Interviewer: Our starting design is an antibody Fv against a TubC N-terminal docking domain-containing protein from an Actinomycetota bacterium, possibly just one domain of it.

The target is: MKARDLVADLRRRGVELVPDGDRVIVDAPAGVIDERVRELLAENKPAIVKLLQWERRKRREADRMGLVIEWAKERGWIALHYPTTGEWHHVRASECLPWVVDAAKARARQQGRGRG

The starting Fv is: VH: QVQLQQSDAELVKPGASVKISCKASGYTFTDNGMHWAKQKPEQGLEWIGYIDPLDGDTKYNEKFKGKATLTADKSSSTAYMQLNSLTSEDSAVYFCKRGILSHWGQGTTLTVSS VL: DIQMTQSPASLSVSVGETVTITCRASENIDSELAWYQQKQGKSPQLLVYAATNLADGVPSRFSGSGSGTQYSLKINSLQSEDFGSYYCQHYLITPWTFGGGTRLEIK

How does it sit?

Designer: Every structure and binding outcome here is a computer prediction, not a measurement. Numbering runs sequentially along each chain, without an antibody scheme, and residues given no chain name are the target's.

The heavy chain covers the target's strands and an adjoining loop. In CDR-H3, heavy-chain Ile100 lies against Val18, Ile25 and Asp27, while in CDR-H2, heavy-chain Asp57 and Lys59 form salt bridges with Arg23 and Asp20, respectively. The light chain shares Asp20 and Ile25 and reaches the helical residues Arg56, Arg59, Arg60, Ala106 and Arg109.

Interviewer: What happens with heavy-chain Arg98 to Trp and light-chain Thr94 to His?

Designer: Predicted affinity decreases. Originally, heavy-chain Arg98 hydrogen-bonds to the Ala28 backbone and light-chain Thr94 to Asp20. Bulky rings might disturb either bond, but the mutant cannot be placed reliably, so its contacts are unknown.

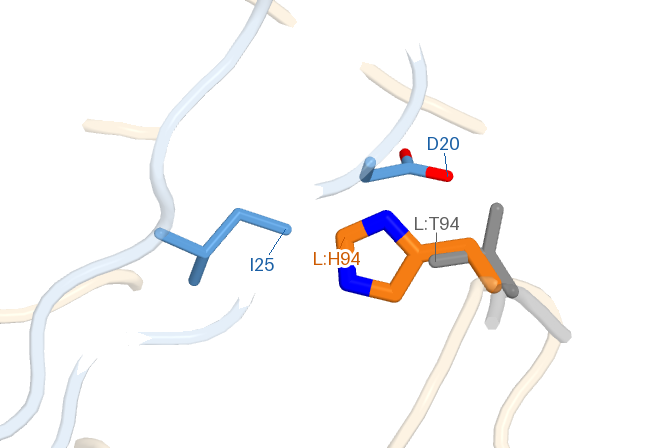
Light-chain Thr94 to His near Asp20 and Ile25, overlaid on the earlier pose, with the old side chain gray, the new one orange and target residues blue. In every panel, a dashed line is a polar contact in that particular model; the description keeps to bonds found in a majority of the models.

Interviewer: And light-chain Tyr91 to Leu?

Designer: That is predicted to be harmful, and the binding position becomes uncertain. This CDR-L3 tyrosine only grazes Glu16 and Val18, which hardly explains the result. Its ring may support the neighbouring loops.

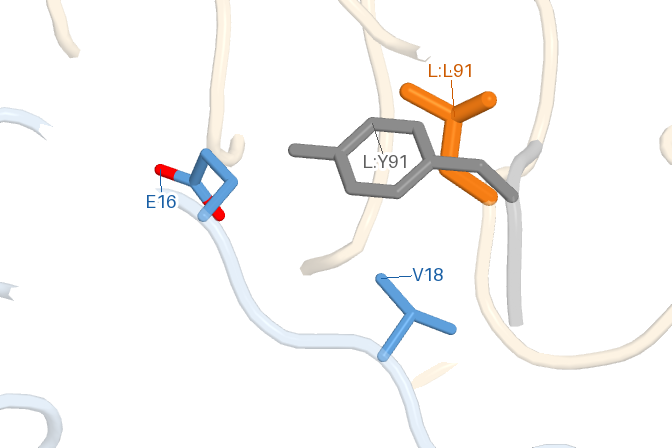
Light-chain Tyr91 to Leu near Glu16 and Val18, overlaid on the earlier pose.

Interviewer: What about heavy-chain Leu54 to Phe with light-chain Ser31 to Asn?

Designer: The modelled interface deteriorates. The leucine rests against Arg38 and the serine hydrogen-bonds to Arg59. Both replacements are larger and might crowd those arginines, though without a trustworthy pose neither can be singled out.

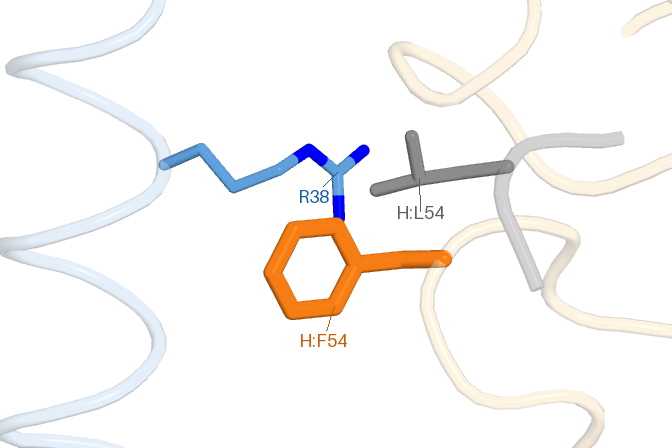
Heavy-chain Leu54 to Phe beside Arg38.

Interviewer: Suppose the light chain takes Tyr49 to Phe, Asn53 to Trp and Ile93 to Met.

Designer: Together they are predicted to be harmful. The original residues merely brush Glu16, Asp102 and Arg56, respectively. With the mutant's placement unresolved, those faint contacts offer no explanation.

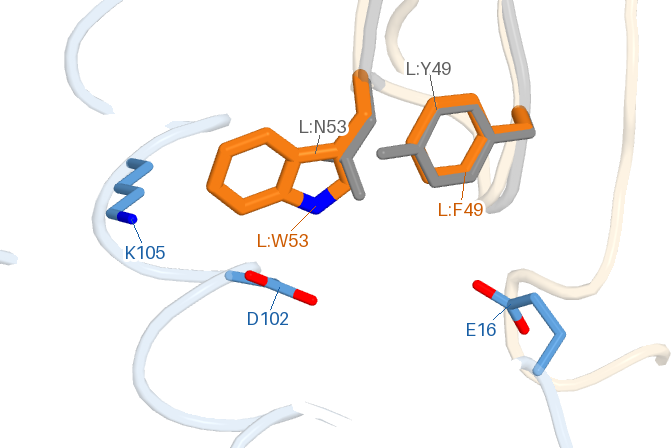
Light-chain Tyr49 to Phe and Asn53 to Trp near Glu16, Asp102 and Lys105, overlaid on the earlier pose.

Interviewer: How do light-chain Leu92 to Tyr and Trp96 to Tyr fare?

Designer: Predicted affinity falls, with no dependable pose. In CDR-L3, the leucine lies along Arg56 and bonds to it through its own backbone, while the tryptophan covers Ile25. Tyrosine would add bulk at the former site and polarity at the latter, and either might fit poorly.

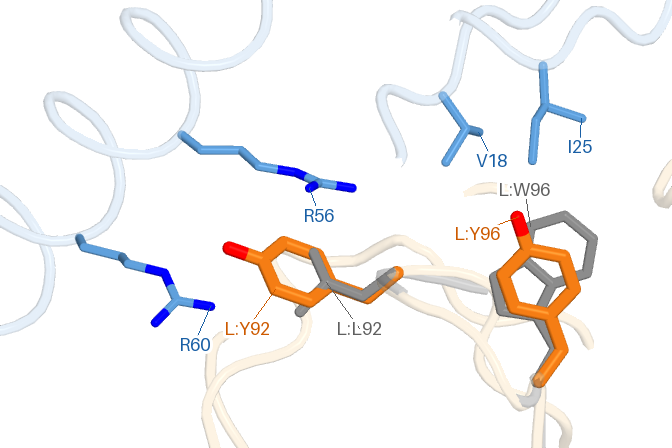
Light-chain Leu92 to Tyr and Trp96 to Tyr near Val18, Ile25, Arg56 and Arg60, overlaid on the earlier pose.

Interviewer: And light-chain Tyr49 to Asn, Thr52 to Met and Trp96 to Val?

Designer: The modelled interface worsens, and the docking is unclear. The tyrosine scarcely reaches Glu16, but the threonine in CDR-L2 sits against Ala106 and makes a backbone bond to Arg109. Methionine may be too long there, or valine too small to replace the tryptophan over Ile25.

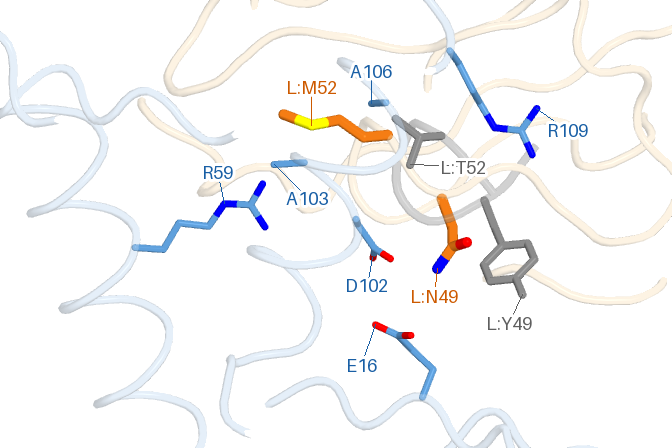
Light-chain Thr52 to Met and Tyr49 to Asn near Glu16, Arg59, Asp102, Ala106 and Arg109.

Interviewer: What does heavy-chain Arg98 to Gly do?

Designer: It decreases predicted affinity. No reliable pose emerges, but glycine has no side chain to reach the Ala28 backbone. Because this change comes alone, it suggests the arginine matters, through that bond or by shaping CDR-H3.

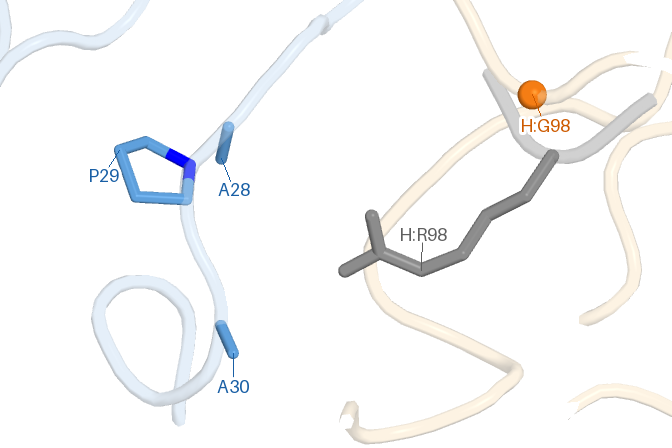
Heavy-chain Arg98 to Gly beside Ala28, Pro29 and Ala30.

Interviewer: What about light-chain Asn28 to Arg, Tyr91 to Leu and Leu92 to Tyr?

Designer: This mutant is predicted to bind less well, in an uncertain position. The asparagine's backbone bonds to Arg60, and the other two residues lie near Glu16, Val18 and Arg56. Light-chain Tyr91 to Leu is already unfavorable alone, so the new arginine cannot be judged.

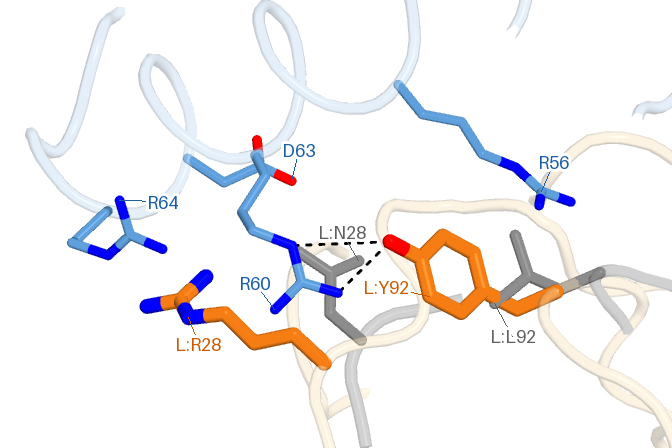
Light-chain Leu92 to Tyr and Asn28 to Arg near Arg56, Arg60, Asp63 and Arg64.

Interviewer: And light-chain Thr52 to Glu?

Designer: The change is predicted to be harmful. Glutamate might seem a natural partner for Arg109, but the threonine bonds to it through the backbone and lies against Ala106. A long, charged side chain may suit that spot poorly, though the mutant's pose is too doubtful to show it.

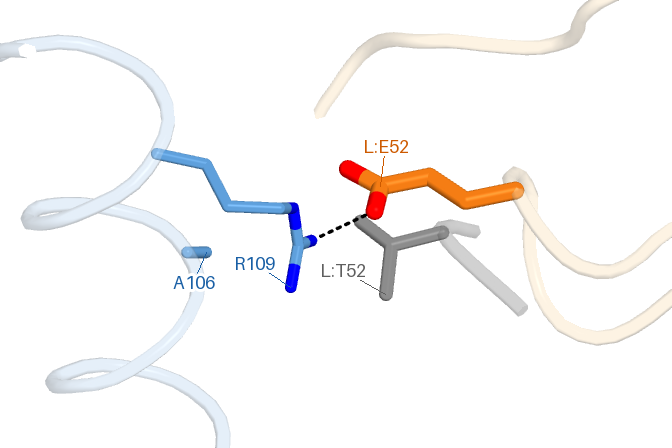
Light-chain Thr52 to Glu beside Ala106 and Arg109.

Interviewer: How about heavy-chain Ile100 to Arg with light-chain Glu32 to Met?

Designer: The modelled interface deteriorates, leaving no convincing placement. The isoleucine nestles against Val18, Ile25 and Asp27, whereas the glutamate only skims Val18 and Arg56. Burying a charge on that largely hydrophobic patch is a plausible cost, but the two changes are not separated.

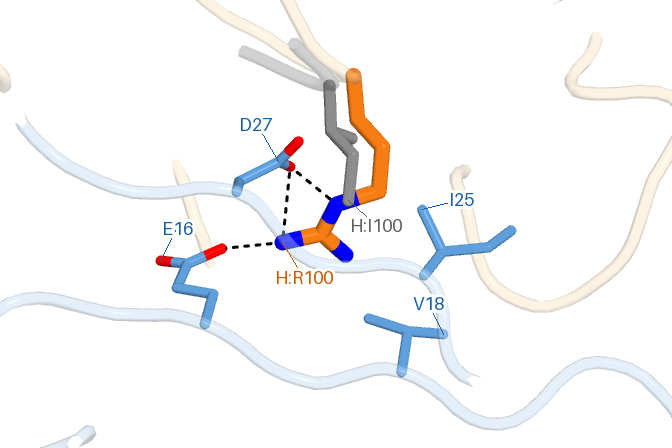
Heavy-chain Ile100 to Arg near Glu16, Val18, Ile25 and Asp27.

Interviewer: And light-chain Leu92 to Tyr by itself?

Designer: Predicted affinity decreases. The pose is again unresolved, but leucine seems to fit along Arg56 better than the larger ring. This may contribute to both earlier results involving this change.

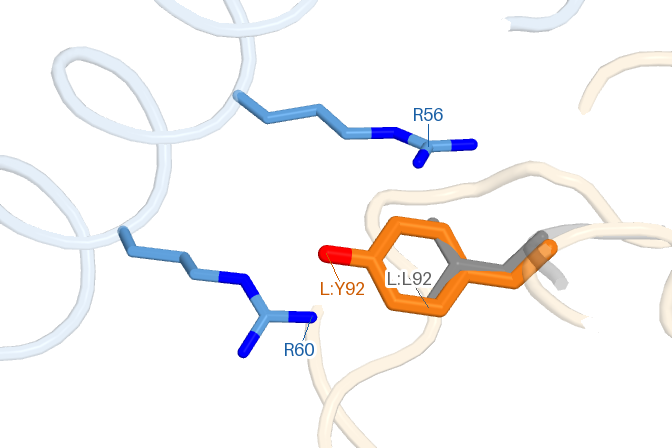
Light-chain Leu92 to Tyr near Arg56 and Arg60, overlaid on the earlier pose.

Interviewer: What happens with heavy-chain Leu101 to Lys?

Designer: Predicted affinity increases greatly, making this the best design so far. The leucine offers only a backbone hydrogen bond to Asp27. Lysine keeps it, lies against Asp27 and forms a salt bridge with Glu16, so a positive charge appears to suit this acidic spot. Nearby, light-chain Trp96 gains contact with Val18, while heavy-chain Ile100 loses its side-on contact with Asp27.

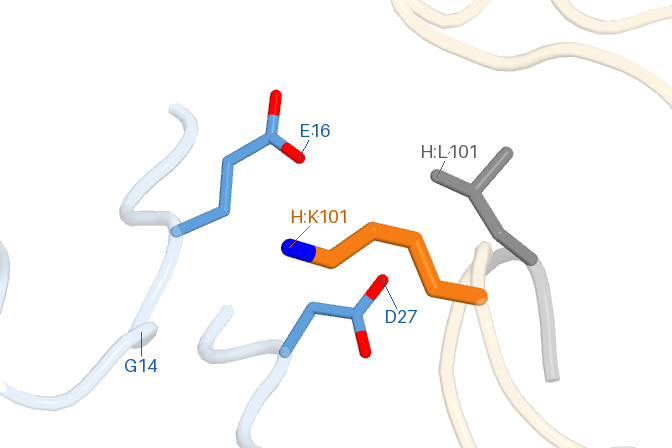
Heavy-chain Leu101 to Lys near Gly14, Glu16 and Asp27.

Interviewer: On that background, what about heavy-chain Thr58 to Ile?

Designer: It is predicted to be helpful and is carried forward. Both residues bond to Arg23 through their backbone, so the direct contact doesn't explain the gain. Heavy-chain Asp57 now also rests against Arg23, perhaps because CDR-H2 settles differently.

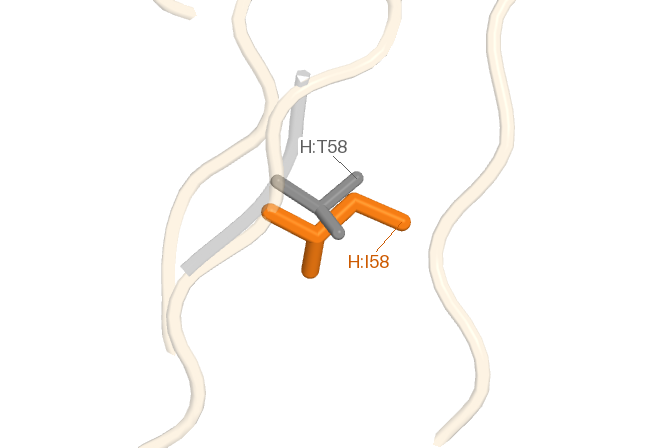
Heavy-chain Thr58 to Ile, with no target residue close enough to draw.

Interviewer: And light-chain Glu32 to Tyr, Tyr49 to Arg and Trp96 to Phe?

Designer: The modelled interface improves, and all three stay. The glutamate sits near Glu16, a like charge, and tyrosine removes that pairing while leaning on Arg56. Phenylalanine keeps the tryptophan's contacts with Val18 and Ile25, and neither residue at light-chain position 49 touches the target consistently.

Elsewhere, heavy-chain Lys59 gains a salt bridge to Asp20 and heavy-chain Ile100 gains contact with Val18 and Ile25, while heavy-chain Asp31 loses a bridge to Arg38. Relieved repulsion may help, but the credit belongs to the set.

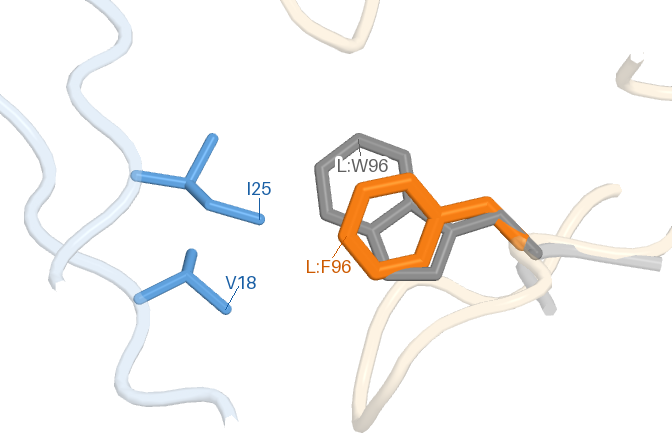
Light-chain Trp96 to Phe beside Val18 and Ile25.

Interviewer: What about light-chain Asn28 to Lys with Thr52 to Val?

Designer: Predicted affinity rises, so this becomes the best design so far. Lysine retains the backbone bond to Arg60 but no longer rests against it. Valine keeps the threonine's contacts with Ala106 and Arg109 and also meets Asp102 and Lys105. Light-chain Asn53 gains a hydrogen bond to Lys105, and the light-chain Gly64 backbone gains one to Arg109. A compact, nonpolar side chain may sit better on this helix, though valine's effect is not isolated.

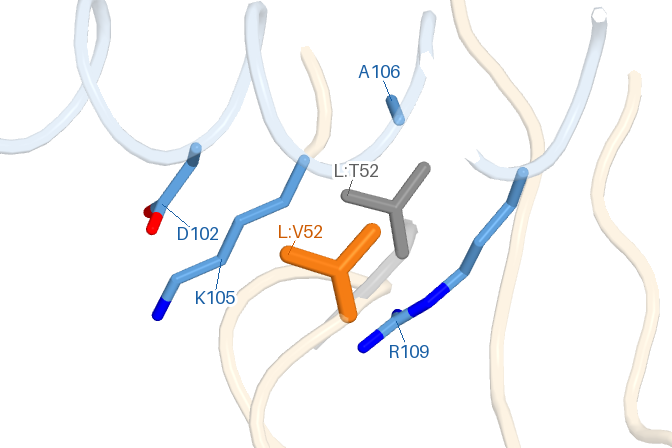
Light-chain Thr52 to Val near Asp102, Lys105, Ala106 and Arg109.

Interviewer: How do light-chain Ile93 to Arg and Thr94 to His turn out?

Designer: They are predicted to be very harmful and are not kept. The isoleucine just reaches Asp20, and arginine finds no lasting partner. The threonine holds Asp20 through side-chain and backbone hydrogen bonds and close contact, whereas histidine keeps only the side-chain bond.

Heavy-chain Lys59 also loses its bridge to Asp20, and heavy-chain Ile58 its bond to Arg23. Heavy-chain Asp52 switches from Arg38 to Arg23. New contacts, from heavy-chain Tyr50 to Asp20 and light-chain Tyr91 to Val18, apparently don't compensate.

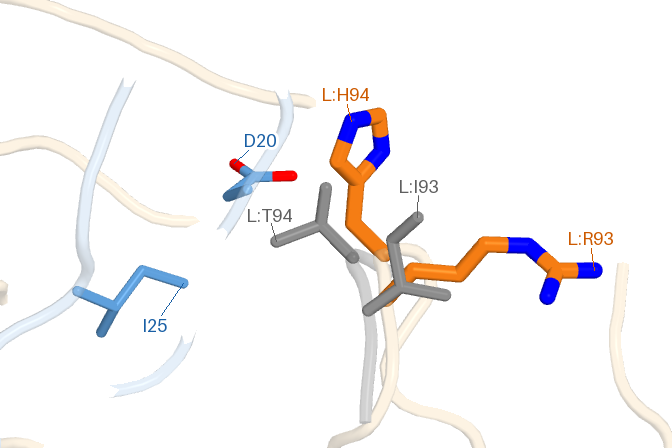
Light-chain Thr94 to His and Ile93 to Arg near Asp20 and Ile25.

Interviewer: And heavy-chain Gly99 to Arg?

Designer: The modelled interface deteriorates sharply. Glycine hardly meets Val26 and Asp27, while arginine presses against Asp27 and Ala28, forming a salt bridge with the former and a bond to the latter's backbone. However, heavy-chain Lys59 loses its bridge to Asp20, and heavy-chain Asp57 no longer rests against Arg23. The added bulk may shift the Fv, so attractive local contacts come at a cost elsewhere.

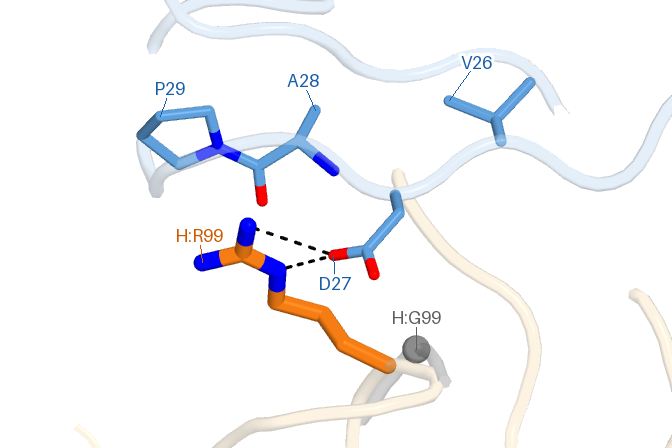
Heavy-chain Gly99 to Arg near Val26, Asp27, Ala28 and Pro29.

Interviewer: Which design is best overall?

Designer: The one combining heavy-chain Thr58 to Ile and Leu101 to Lys with light-chain Asn28 to Lys, Glu32 to Tyr, Tyr49 to Arg, Thr52 to Val and Trp96 to Phe. Its predicted affinity is far above the starting design's, and its interface is modelled with confidence.

Its sequence is: VH: QVQLQQSDAELVKPGASVKISCKASGYTFTDNGMHWAKQKPEQGLEWIGYIDPLDGDIKYNEKFKGKATLTADKSSSTAYMQLNSLTSEDSAVYFCKRGIKSHWGQGTTLTVSS VL: DIQMTQSPASLSVSVGETVTITCRASEKIDSYLAWYQQKQGKSPQLLVRAAVNLADGVPSRFSGSGSGTQYSLKINSLQSEDFGSYYCQHYLITPFTFGGGTRLEIK

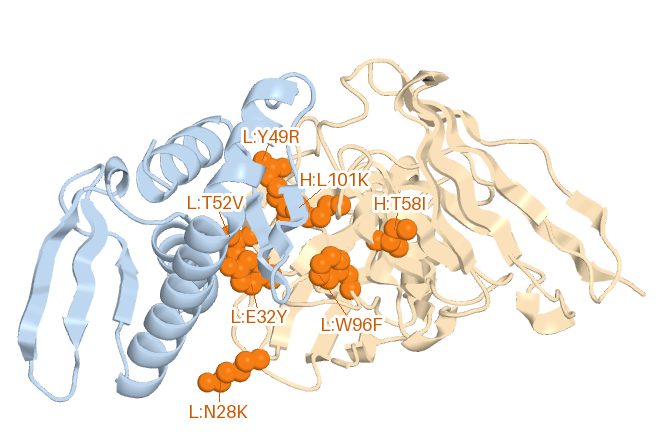
The whole final complex, with the target pale blue, the binder pale orange and side chains that differ from the start as orange spheres.

Interviewer: So what does this target want from a binder?

Designer: The predictions favor hydrophobic cover for Val18 and Ile25, supplied by heavy-chain Ile100 and light-chain Phe96, with matched charges around it. Heavy-chain Lys101, the clearest single gain, bridges Glu16 and Asp27. Heavy-chain Asp57 pairs with Arg23 and heavy-chain Asp52 with Arg38, while heavy-chain Lys59 and light-chain Thr94 hold Asp20. Heavy-chain Arg98 supplies hydrogen bonds to the loop backbone at Ala28 and Pro29.

In the light chain, they favor Tyr91 beside Glu16, Leu92 and Tyr32 against Arg56, Asp30 opposite Arg60, and a small branched residue at position 52 against Ala106.

They argue against stripping heavy-chain Arg98 of its side chain, putting arginine in place of heavy-chain Gly99, or placing glutamate at light-chain position 52, leucine at 91 or tyrosine at 92. Less certainly, since the evidence comes from combined changes, they favor keeping charge off the hydrophobic patch, acid away from Glu16, and bulk away from the contacts around Asp20.